# Side-chain swaps in a minibinder for acyl carrier protein

The target is acyl carrier protein from Rhodobacterales.

Target sequence: MNKQELIDLSLERLQKFLGREVSEKDLDIGYDSLGADSMDMVVLAFDLEQHLGKPIAPEIFLEHETLRAALEDVIAR

Starting binder: SNPLSSREHRKKMRVLFKFLAVYLKAHRKVEELEAEGEEEHAEEIAGYKSIMAGIYAWAKKSMPALARLIENSTPDEMEAAIEEHKAAEAQ

Backbone model:
Amino acid sequence: MNKQELIDLSLERLQKFLGREVSEKDLDIGYDSLGADSMDMVVLAFDLEQHLGKPIAPEIFLEHETLRAALEDVIAR
Amino acid sequence: SNPLSSREHRKKMRVLFKFLAVYLKAHRKVEELEAEGEEEHAEEIAGYKSIMAGIYAWAKKSMPALARLIENSTPDEMEAAIEEHKAAEAQ
Repeated sequence: MNKQELIDLSLERLQKFLGREVSEKDLDIGYDSLGADSMDMVVLAFDLEQHLGKPIAPEIFLEHETLRAALEDVIAR
Repeated sequence: SNPLSSREHRKKMRVLFKFLAVYLKAHRKVEELEAEGEEEHAEEIAGYKSIMAGIYAWAKKSMPALARLIENSTPDEMEAAIEEHKAAEAQ
């Protein structure tokens, strides 16, 4: 899985969930500061799995505090 | 047999209770929406039920302790367990 493709998809999907613009500058902002709660992050993980057709471990998004850290962990697995 | 098991155990418990809290929140939303009108809120109810089902399916494969908690706990018992965990973490 290409890291930049995963980043772009995640930002696009999170932007739709939050109803506001989300960009690469937001990758290092903590979830609380983004206005994303644990449910939003679980929904993102499930949505990514469905769109990619590949298993995405949803606990990764809850183990990290930023989207960049979570997505890097997804890629490292 | 696992020299890092204490730290990993605490991490797994934090993840477990985060998932349980998300599951409970969705369950409470379903209850509220059904009480207001099941047909009026059908799409929202289905969305929250889908979240619950996804968490449960994942837990059965990957975190059986969470699946057992979901199977064997009422919403009030889930809430109590979450609050107890929060109190322990605040130490």

All structures and binding effects here are computed, and only experiments could confirm them.

## Lys18Trp, Val22Tyr and Ile55Trp

Q: Binder Lys18 rests against target Leu62, Val22 against target Ser38, Met39 and Val42, and Ile55 against target Val42 and Phe46. Would you expect Lys18Trp, Val22Tyr and Ile55Trp together to loosen the binder's hold?

A: Yes, the predicted hold loosens greatly, and the mutant cannot be placed reliably on the target. Three large rings may overcrowd the interface. The starting design remains the baseline, the best so far and the parent of the next mutant.

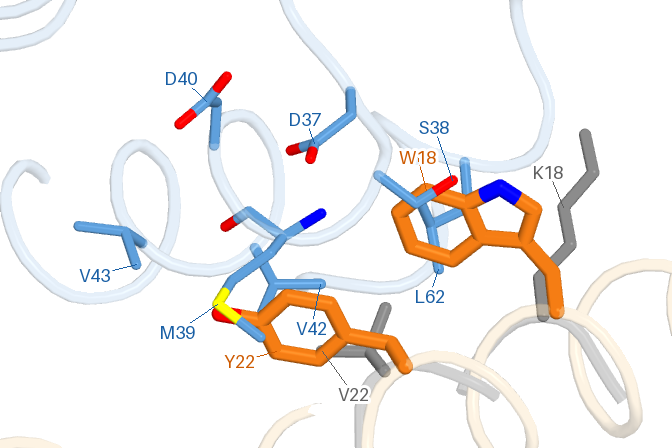
Val22Tyr and Lys18Trp are laid onto the earlier pose near target Ser38, Met39, Val42 and Leu62, with old side chains gray, new ones orange and target residues blue. Each close-up shows one of several predicted models, with close polar atoms joined by dashes; the description keeps to bonds found in a majority of the models.

## Lys18Arg and Ile51Met

Q: Binder Lys18 touches target Leu62, while Ile51 lies on target Met39 and Val43. Would the Lys18Arg, Ile51Met mutant be predicted to bind less well than the baseline?

A: Yes, much weaker binding is predicted, with no trustworthy bound position. Charge and hydrophobicity are preserved, so shape may matter, at either site or both.

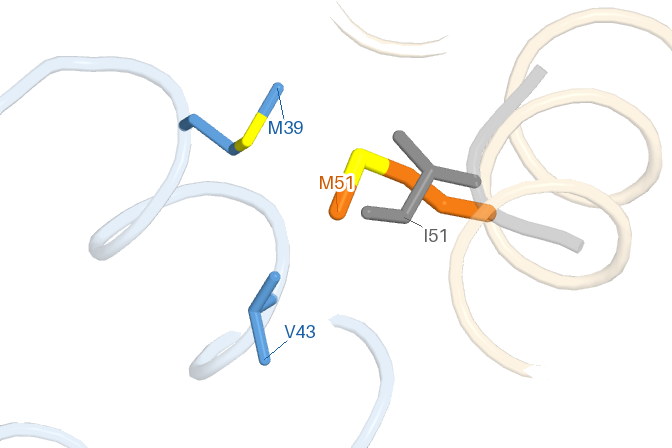
Ile51Met is shown with target Met39 and Val43.

## Lys25Arg, Tyr48Phe and Ile55Tyr

Q: Binder Lys25 forms a salt bridge with target Asp37 and, like Tyr48, touches target Met39. Ile55 meets target Val42 and Phe46. Before I put Lys25Arg, Tyr48Phe and Ile55Tyr on the order sheet, do they hurt predicted binding?

A: Yes, predicted binding suffers badly, and the docking becomes uncertain. A ring at 55 again accompanies a loss, hinting at limited room, though the two milder swaps could also contribute.

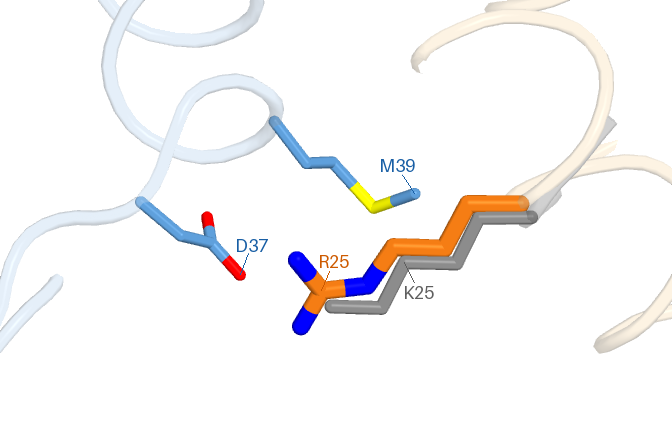
Lys25Arg is laid onto the earlier pose beside target Asp37 and Met39.

## Glu83Lys

Q: Binder Glu83, in helix 4, has no lasting contact with the target. What does Glu83Lys do to computed affinity?

A: It leaves predicted affinity about unchanged. The lysine makes no lasting contact either, which probably explains why the charge reversal matters so little. The baseline keeps Glu83.

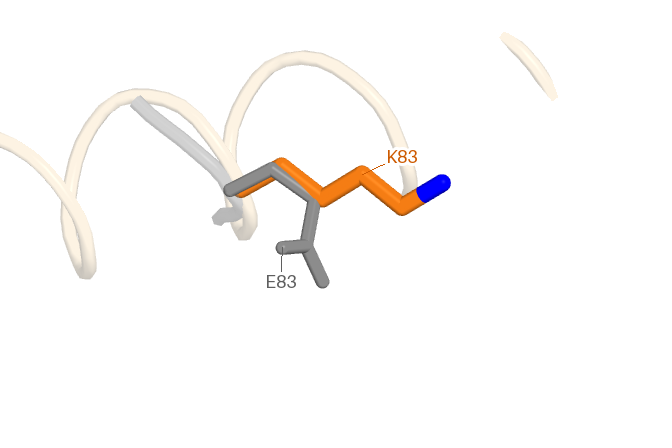
Glu83Lys is shown with no target residue close enough to draw.

## Tyr48Arg

Q: Binder Tyr48, in helix 2, leans on target Met39. Would you expect Tyr48Arg to loosen the hold?

A: Yes, the modelled hold is far looser, and no clear bound arrangement emerges. Methionine pairs well with aromatic rings, and a flexible, charged arginine probably covers it poorly.

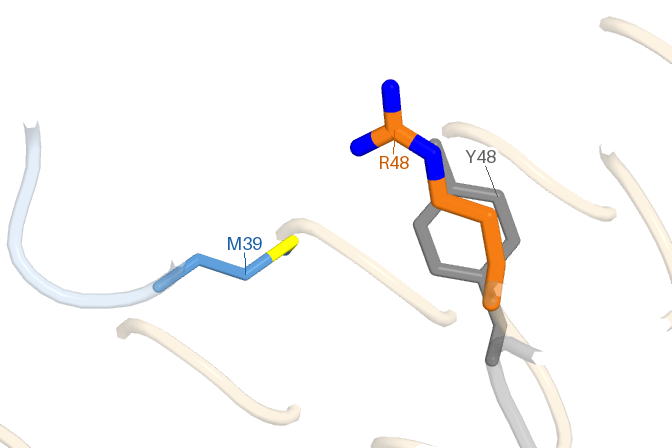
Tyr48Arg is shown beside target Met39.

## Phe19Trp

Q: Binder Phe19, in helix 1, nestles among target Val42, Pro58, Glu59 and Leu62. Would one anticipate a drop in predicted binding from Phe19Trp?

A: Yes, far weaker binding is predicted, and the mutant's placement is doubtful. Both residues are aromatic, so the likely trouble is size: a hollow that suits one ring may not admit tryptophan's two.

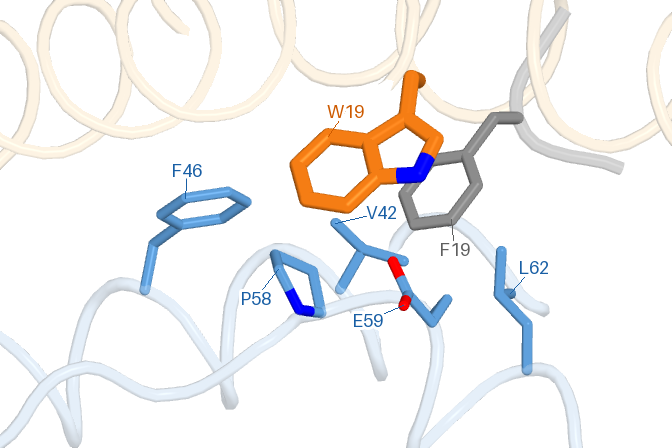
Phe19Trp is shown among target Val42, Phe46, Pro58, Glu59 and Leu62.

## Gly47Ala

Q: Binder Gly47 sits in helix 2 without steadily touching the target. Before it goes on the order sheet, is Gly47Ala expected to hurt binding?

A: No, it is predicted to be essentially neutral. Alanine generally favors helices, but its methyl group finds no steady partner on the target. The baseline keeps Gly47.

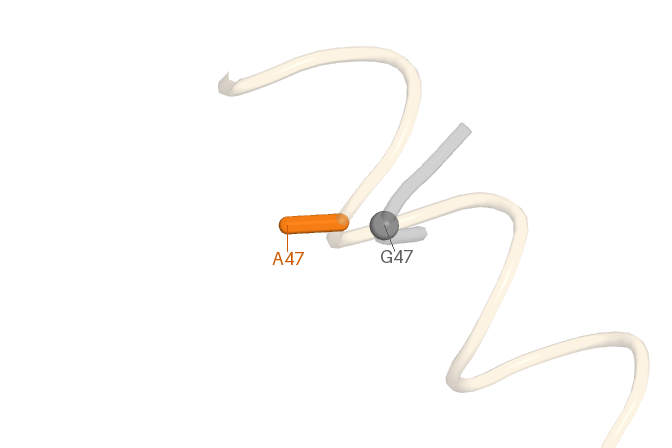
Gly47Ala is shown with no target residue within drawing range.

## Ile51Lys and Trp58Phe

Q: Binder Ile51 covers target Met39 and Val43. Binder Trp58 lies against target Pro58 and Glu59 and hydrogen-bonds to the latter. Tell me, what do Ile51Lys and Trp58Phe do to modelled affinity?

A: They lower predicted affinity sharply, leaving no dependable model of the complex. One swap brings charge to a hydrophobic patch and the other removes a hydrogen-bond donor, and this mutant alone cannot separate them.

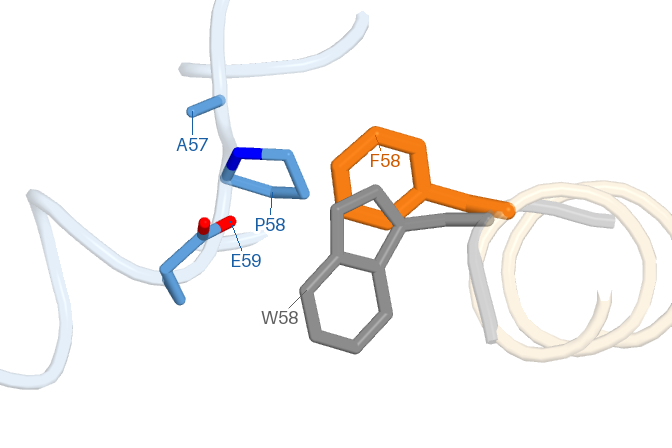
Trp58Phe is laid onto the earlier pose near target Ala57, Pro58 and Glu59.

## Ala26Glu

Q: Binder Ala26, in helix 1, only grazes target Met39. Would you expect Ala26Glu to loosen the hold?

A: Yes, the predicted hold loosens, and the binder's position becomes unclear. A larger, charged side chain may be unwelcome beside the methionine, particularly on an acidic target.

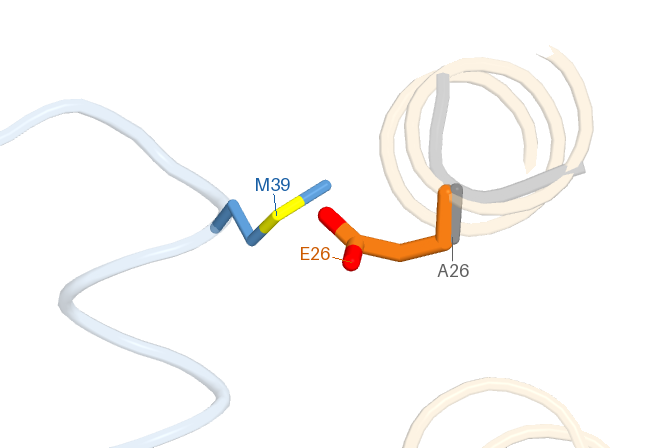
Ala26Glu is laid onto the earlier pose next to target Met39.

## Lys18Val and Val22Ile

Q: Binder Lys18 reaches target Leu62, and Val22 fits against target Ser38, Met39 and Val42. Would the Lys18Val, Val22Ile mutant be predicted to bind less well?

A: Yes, weaker binding is predicted, without a convincing docked structure. Valine may fall short at 18, or isoleucine may crowd 22.

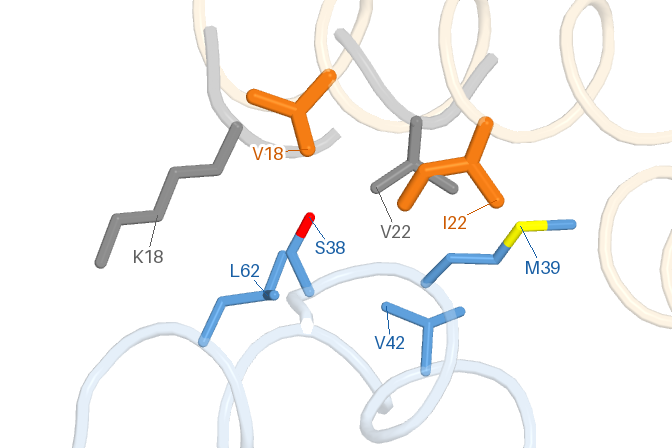
Val22Ile and Lys18Val are shown with target Ser38, Met39, Val42 and Leu62.

## Val15Asn and Val22Phe

Q: Binder Val15 touches target Glu59 and Glu63, and Val22 touches target Ser38, Met39 and Val42. Before I order Val15Asn with Val22Phe, is the pair expected to hurt binding?

A: Yes, computed binding suffers, and the mutant finds no settled position. Tyrosine, isoleucine and phenylalanine at 22 all accompany losses, suggesting a tight space, although each comes with other swaps. The starting design is still the baseline.

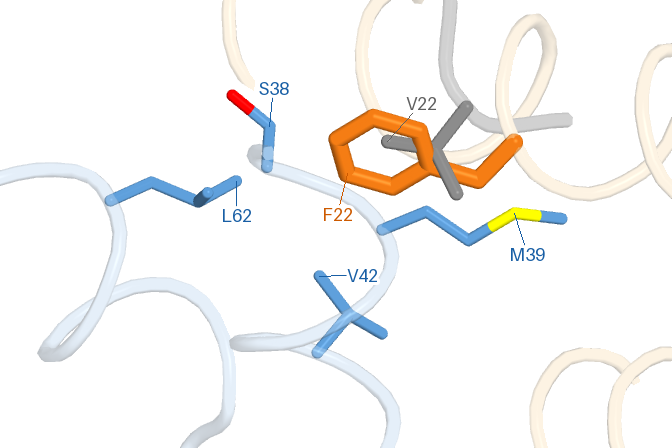
Val22Phe is shown near target Ser38, Met39, Val42 and Leu62.

## Ala21Gly and Glu34Lys

Q: Binder Ala21 and Glu34 both belong to helix 1, and neither stays in contact with the target. What do Ala21Gly and Glu34Lys do to computed affinity?

A: They raise predicted affinity, and this mutant becomes the baseline. Neither new residue steadily touches the target, so their contacts do not explain the gain. A more positive binder might suit the acidic target, though Glu83Lys brings no such benefit.

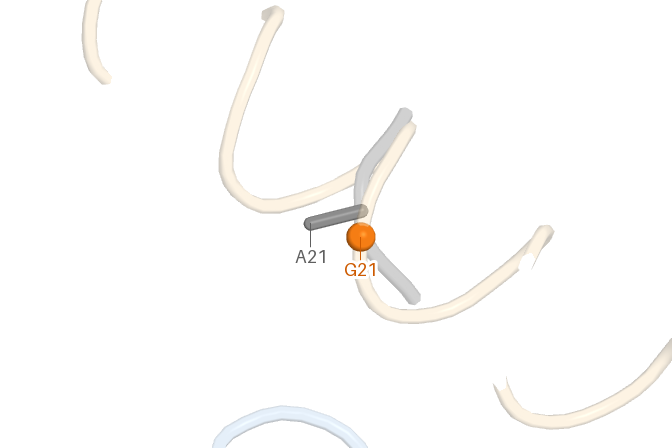
Ala21Gly is shown with no target residue near enough to appear.

## Lys18Arg and Ile55Asn

Q: In this baseline, binder Lys18 both touches target Leu62 and hydrogen-bonds to its backbone. Ile55 still meets target Val42 and Phe46. Would you expect Lys18Arg with Ile55Asn to loosen the hold?

A: Yes, it loosens greatly in the prediction, and the binding geometry is unresolved. Asparagine is a polar partner for a hydrophobic patch, and arginine may not reproduce lysine's backbone bond. Either could be responsible.

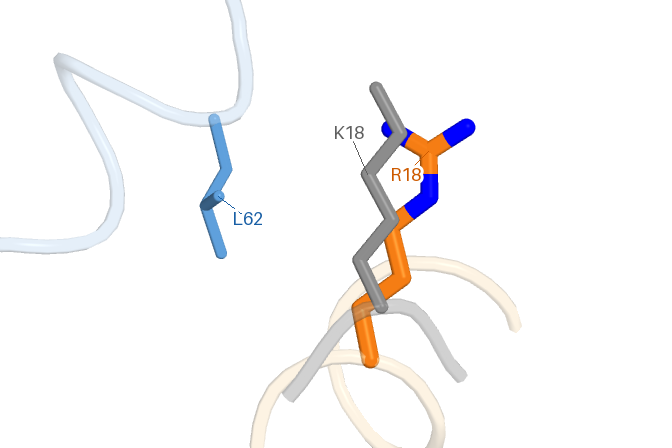
Lys18Arg is shown beside target Leu62.

## Lys61Glu

Q: Binder Lys61, in helix 2, makes no persistent target contact. Would the Lys61Glu mutant be expected to bind less well than the baseline?

A: Yes, weaker binding is predicted. The glutamate makes no persistent contact either, so any explanation is indirect, perhaps longer-range repulsion from the target's acidic surface. Lys61 stays.

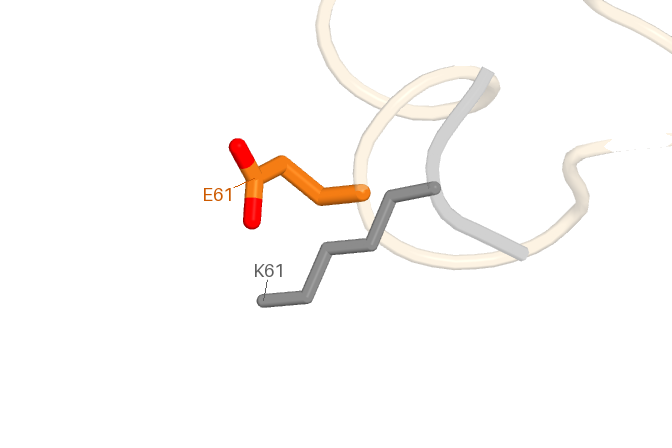
Lys61Glu is shown with no target residue close enough to include.

## Gly54Ala

Q: Binder Gly54, in helix 2, just brushes target Phe46. Before it joins the order sheet, does Gly54Ala hurt predicted binding?

A: No, the computed effect is essentially neutral. Alanine does settle against target Phe46, so there seems to be room for a methyl group, but an added contact need not bring a gain. The baseline keeps Gly54.

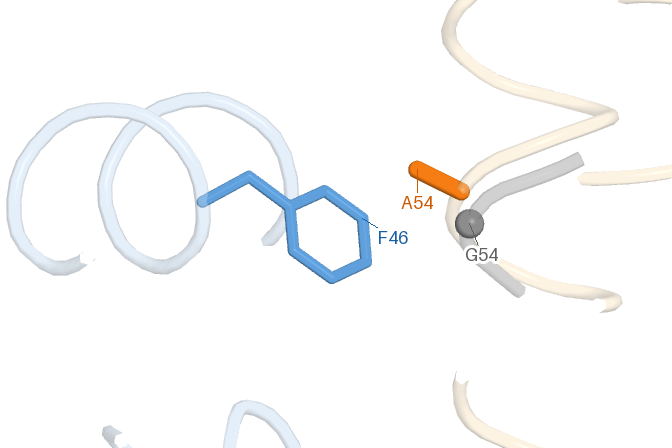
Gly54Ala is shown next to target Phe46.

## Trp58Phe

Q: Binder Trp58 rests on target Pro58 and Glu59, donating a hydrogen bond to the glutamate. Tell me what Trp58Phe alone does to modelled affinity.

A: It raises predicted affinity greatly and gives the new baseline. Phenylalanine loses the hydrogen bond but keeps both neighbors, and binder Val15 now also reaches target Leu62. The smaller ring may let the surfaces fit together better. This points to Ile51Lys as the liability in the earlier pair, although the baseline has changed in between.

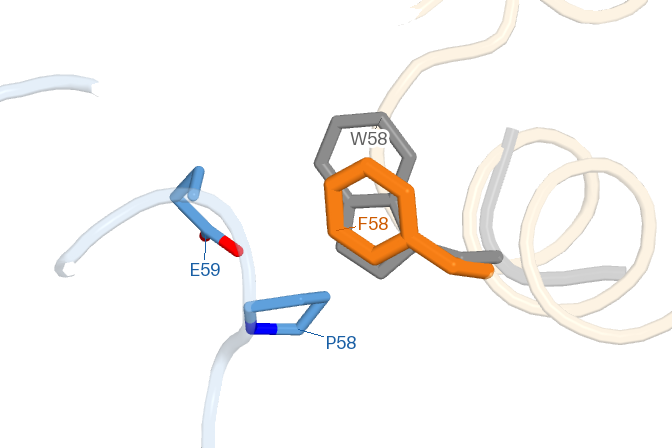
Trp58Phe is shown against target Pro58 and Glu59.

## Ile51Asp and Ile55Thr

Q: Binder Ile51 and Ile55 together cover target Met39, Val42, Val43 and Phe46. Would you expect Ile51Asp with Ile55Thr to loosen the hold?

A: Yes, the predicted hold is much looser, with no credible docking. Both replacements are smaller and more polar, so they probably leave this hydrophobic stretch poorly covered, and aspartate would be costly to bury.

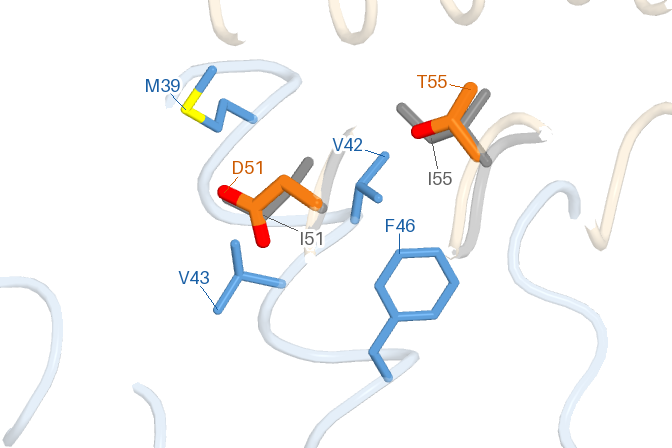
Ile51Asp and Ile55Thr are laid onto the earlier pose by target Met39, Val42, Val43 and Phe46.

## Lys11Tyr, Val15Leu and Ile51Phe

Q: Binder Lys11 touches target Glu63, Val15 touches target Glu59, Leu62 and Glu63, and Ile51 touches target Met39 and Val43. Would one anticipate a drop in predicted binding from Lys11Tyr, Val15Leu and Ile51Phe together?

A: Yes, far weaker binding is predicted, and the mutant's placement is unreliable. Added bulk may spoil the fit, and a positive charge near target Glu63 is lost. No single swap can be blamed, and all are dropped.

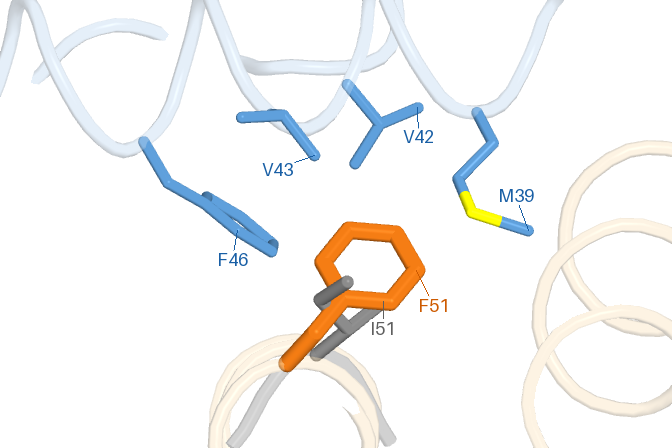
Ile51Phe is shown with target Met39, Val42, Val43 and Phe46.

## Asn2Ser, Leu4Glu and Ala80Arg

Q: Binder Asn2 lies in the opening loop, Leu4 in helix 1 and Ala80 in helix 4, none in steady contact with the target. Before I order Asn2Ser, Leu4Glu and Ala80Arg, are they expected to hurt binding?

A: No, they are predicted to help, and all three enter the baseline. The new residues form no steady target contacts, so the cause is unclear. Glutamate can stabilize the start of a helix, but that is only a guess here.

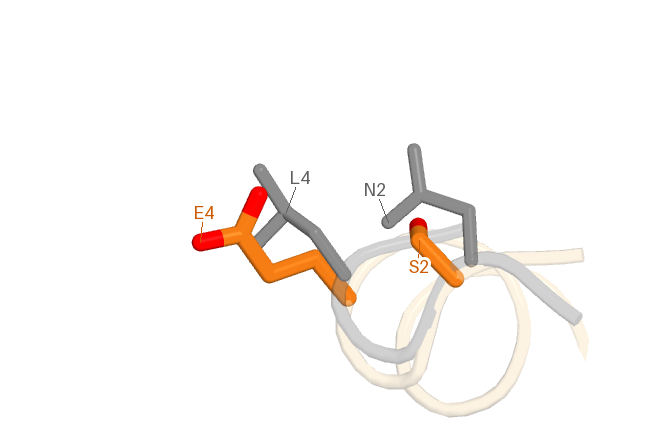
Asn2Ser and Leu4Glu are shown with no target residue close enough to draw.

## What this target wants from a binder

The best design carries Asn2Ser, Leu4Glu, Ala21Gly, Glu34Lys, Trp58Phe and Ala80Arg. It is predicted to bind far better than the start, and its interface is modelled with confidence.

Final binder: SSPESSREHRKKMRVLFKFLGVYLKAHRKVEELKAEGEEEHAEEIAGYKSIMAGIYAFAKKSMPALARLIENSTPDEMERAIEEHKAAEAQ

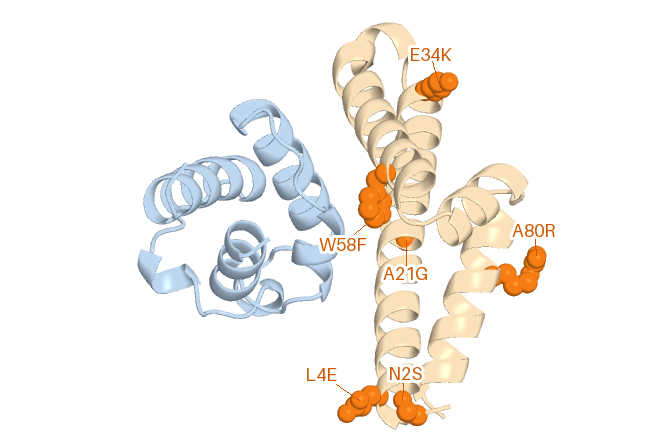
The whole final complex is shown with the target pale blue, the binder pale orange and side chains that differ from the start as orange spheres.

The predictions favor closely fitted hydrophobic side chains on binder helices 1 and 2. Phe19 sits among target Val42, Pro58, Glu59 and Leu62, and Phe58 lies on target Pro58 and Glu59. At both positions, single swaps favor phenylalanine over tryptophan, even at the cost of a hydrogen bond at 58.

Around target Met39, the predictions favor an aromatic Tyr48, a compact Val22 and a small Ala26. Binder Ile51 and Ile55 cover the stretch from target Met39 to Phe46, and Val15 meets target Glu59 and Glu63. Every mutant that replaces these valines or isoleucines fares worse, though always with several swaps at once.

Lysines complete the modelled interface: Lys25 pairs with target Asp37, Lys18 bonds to the backbone of target Leu62, and Lys11 lies against target Glu63.

The predictions argue against extra bulk in the close-packed center, polar or charged groups on the hydrophobic patch, and glutamate at binder positions 26 or 61. Positions outside the interface also merit attention, since they supply gains that direct contacts do not explain.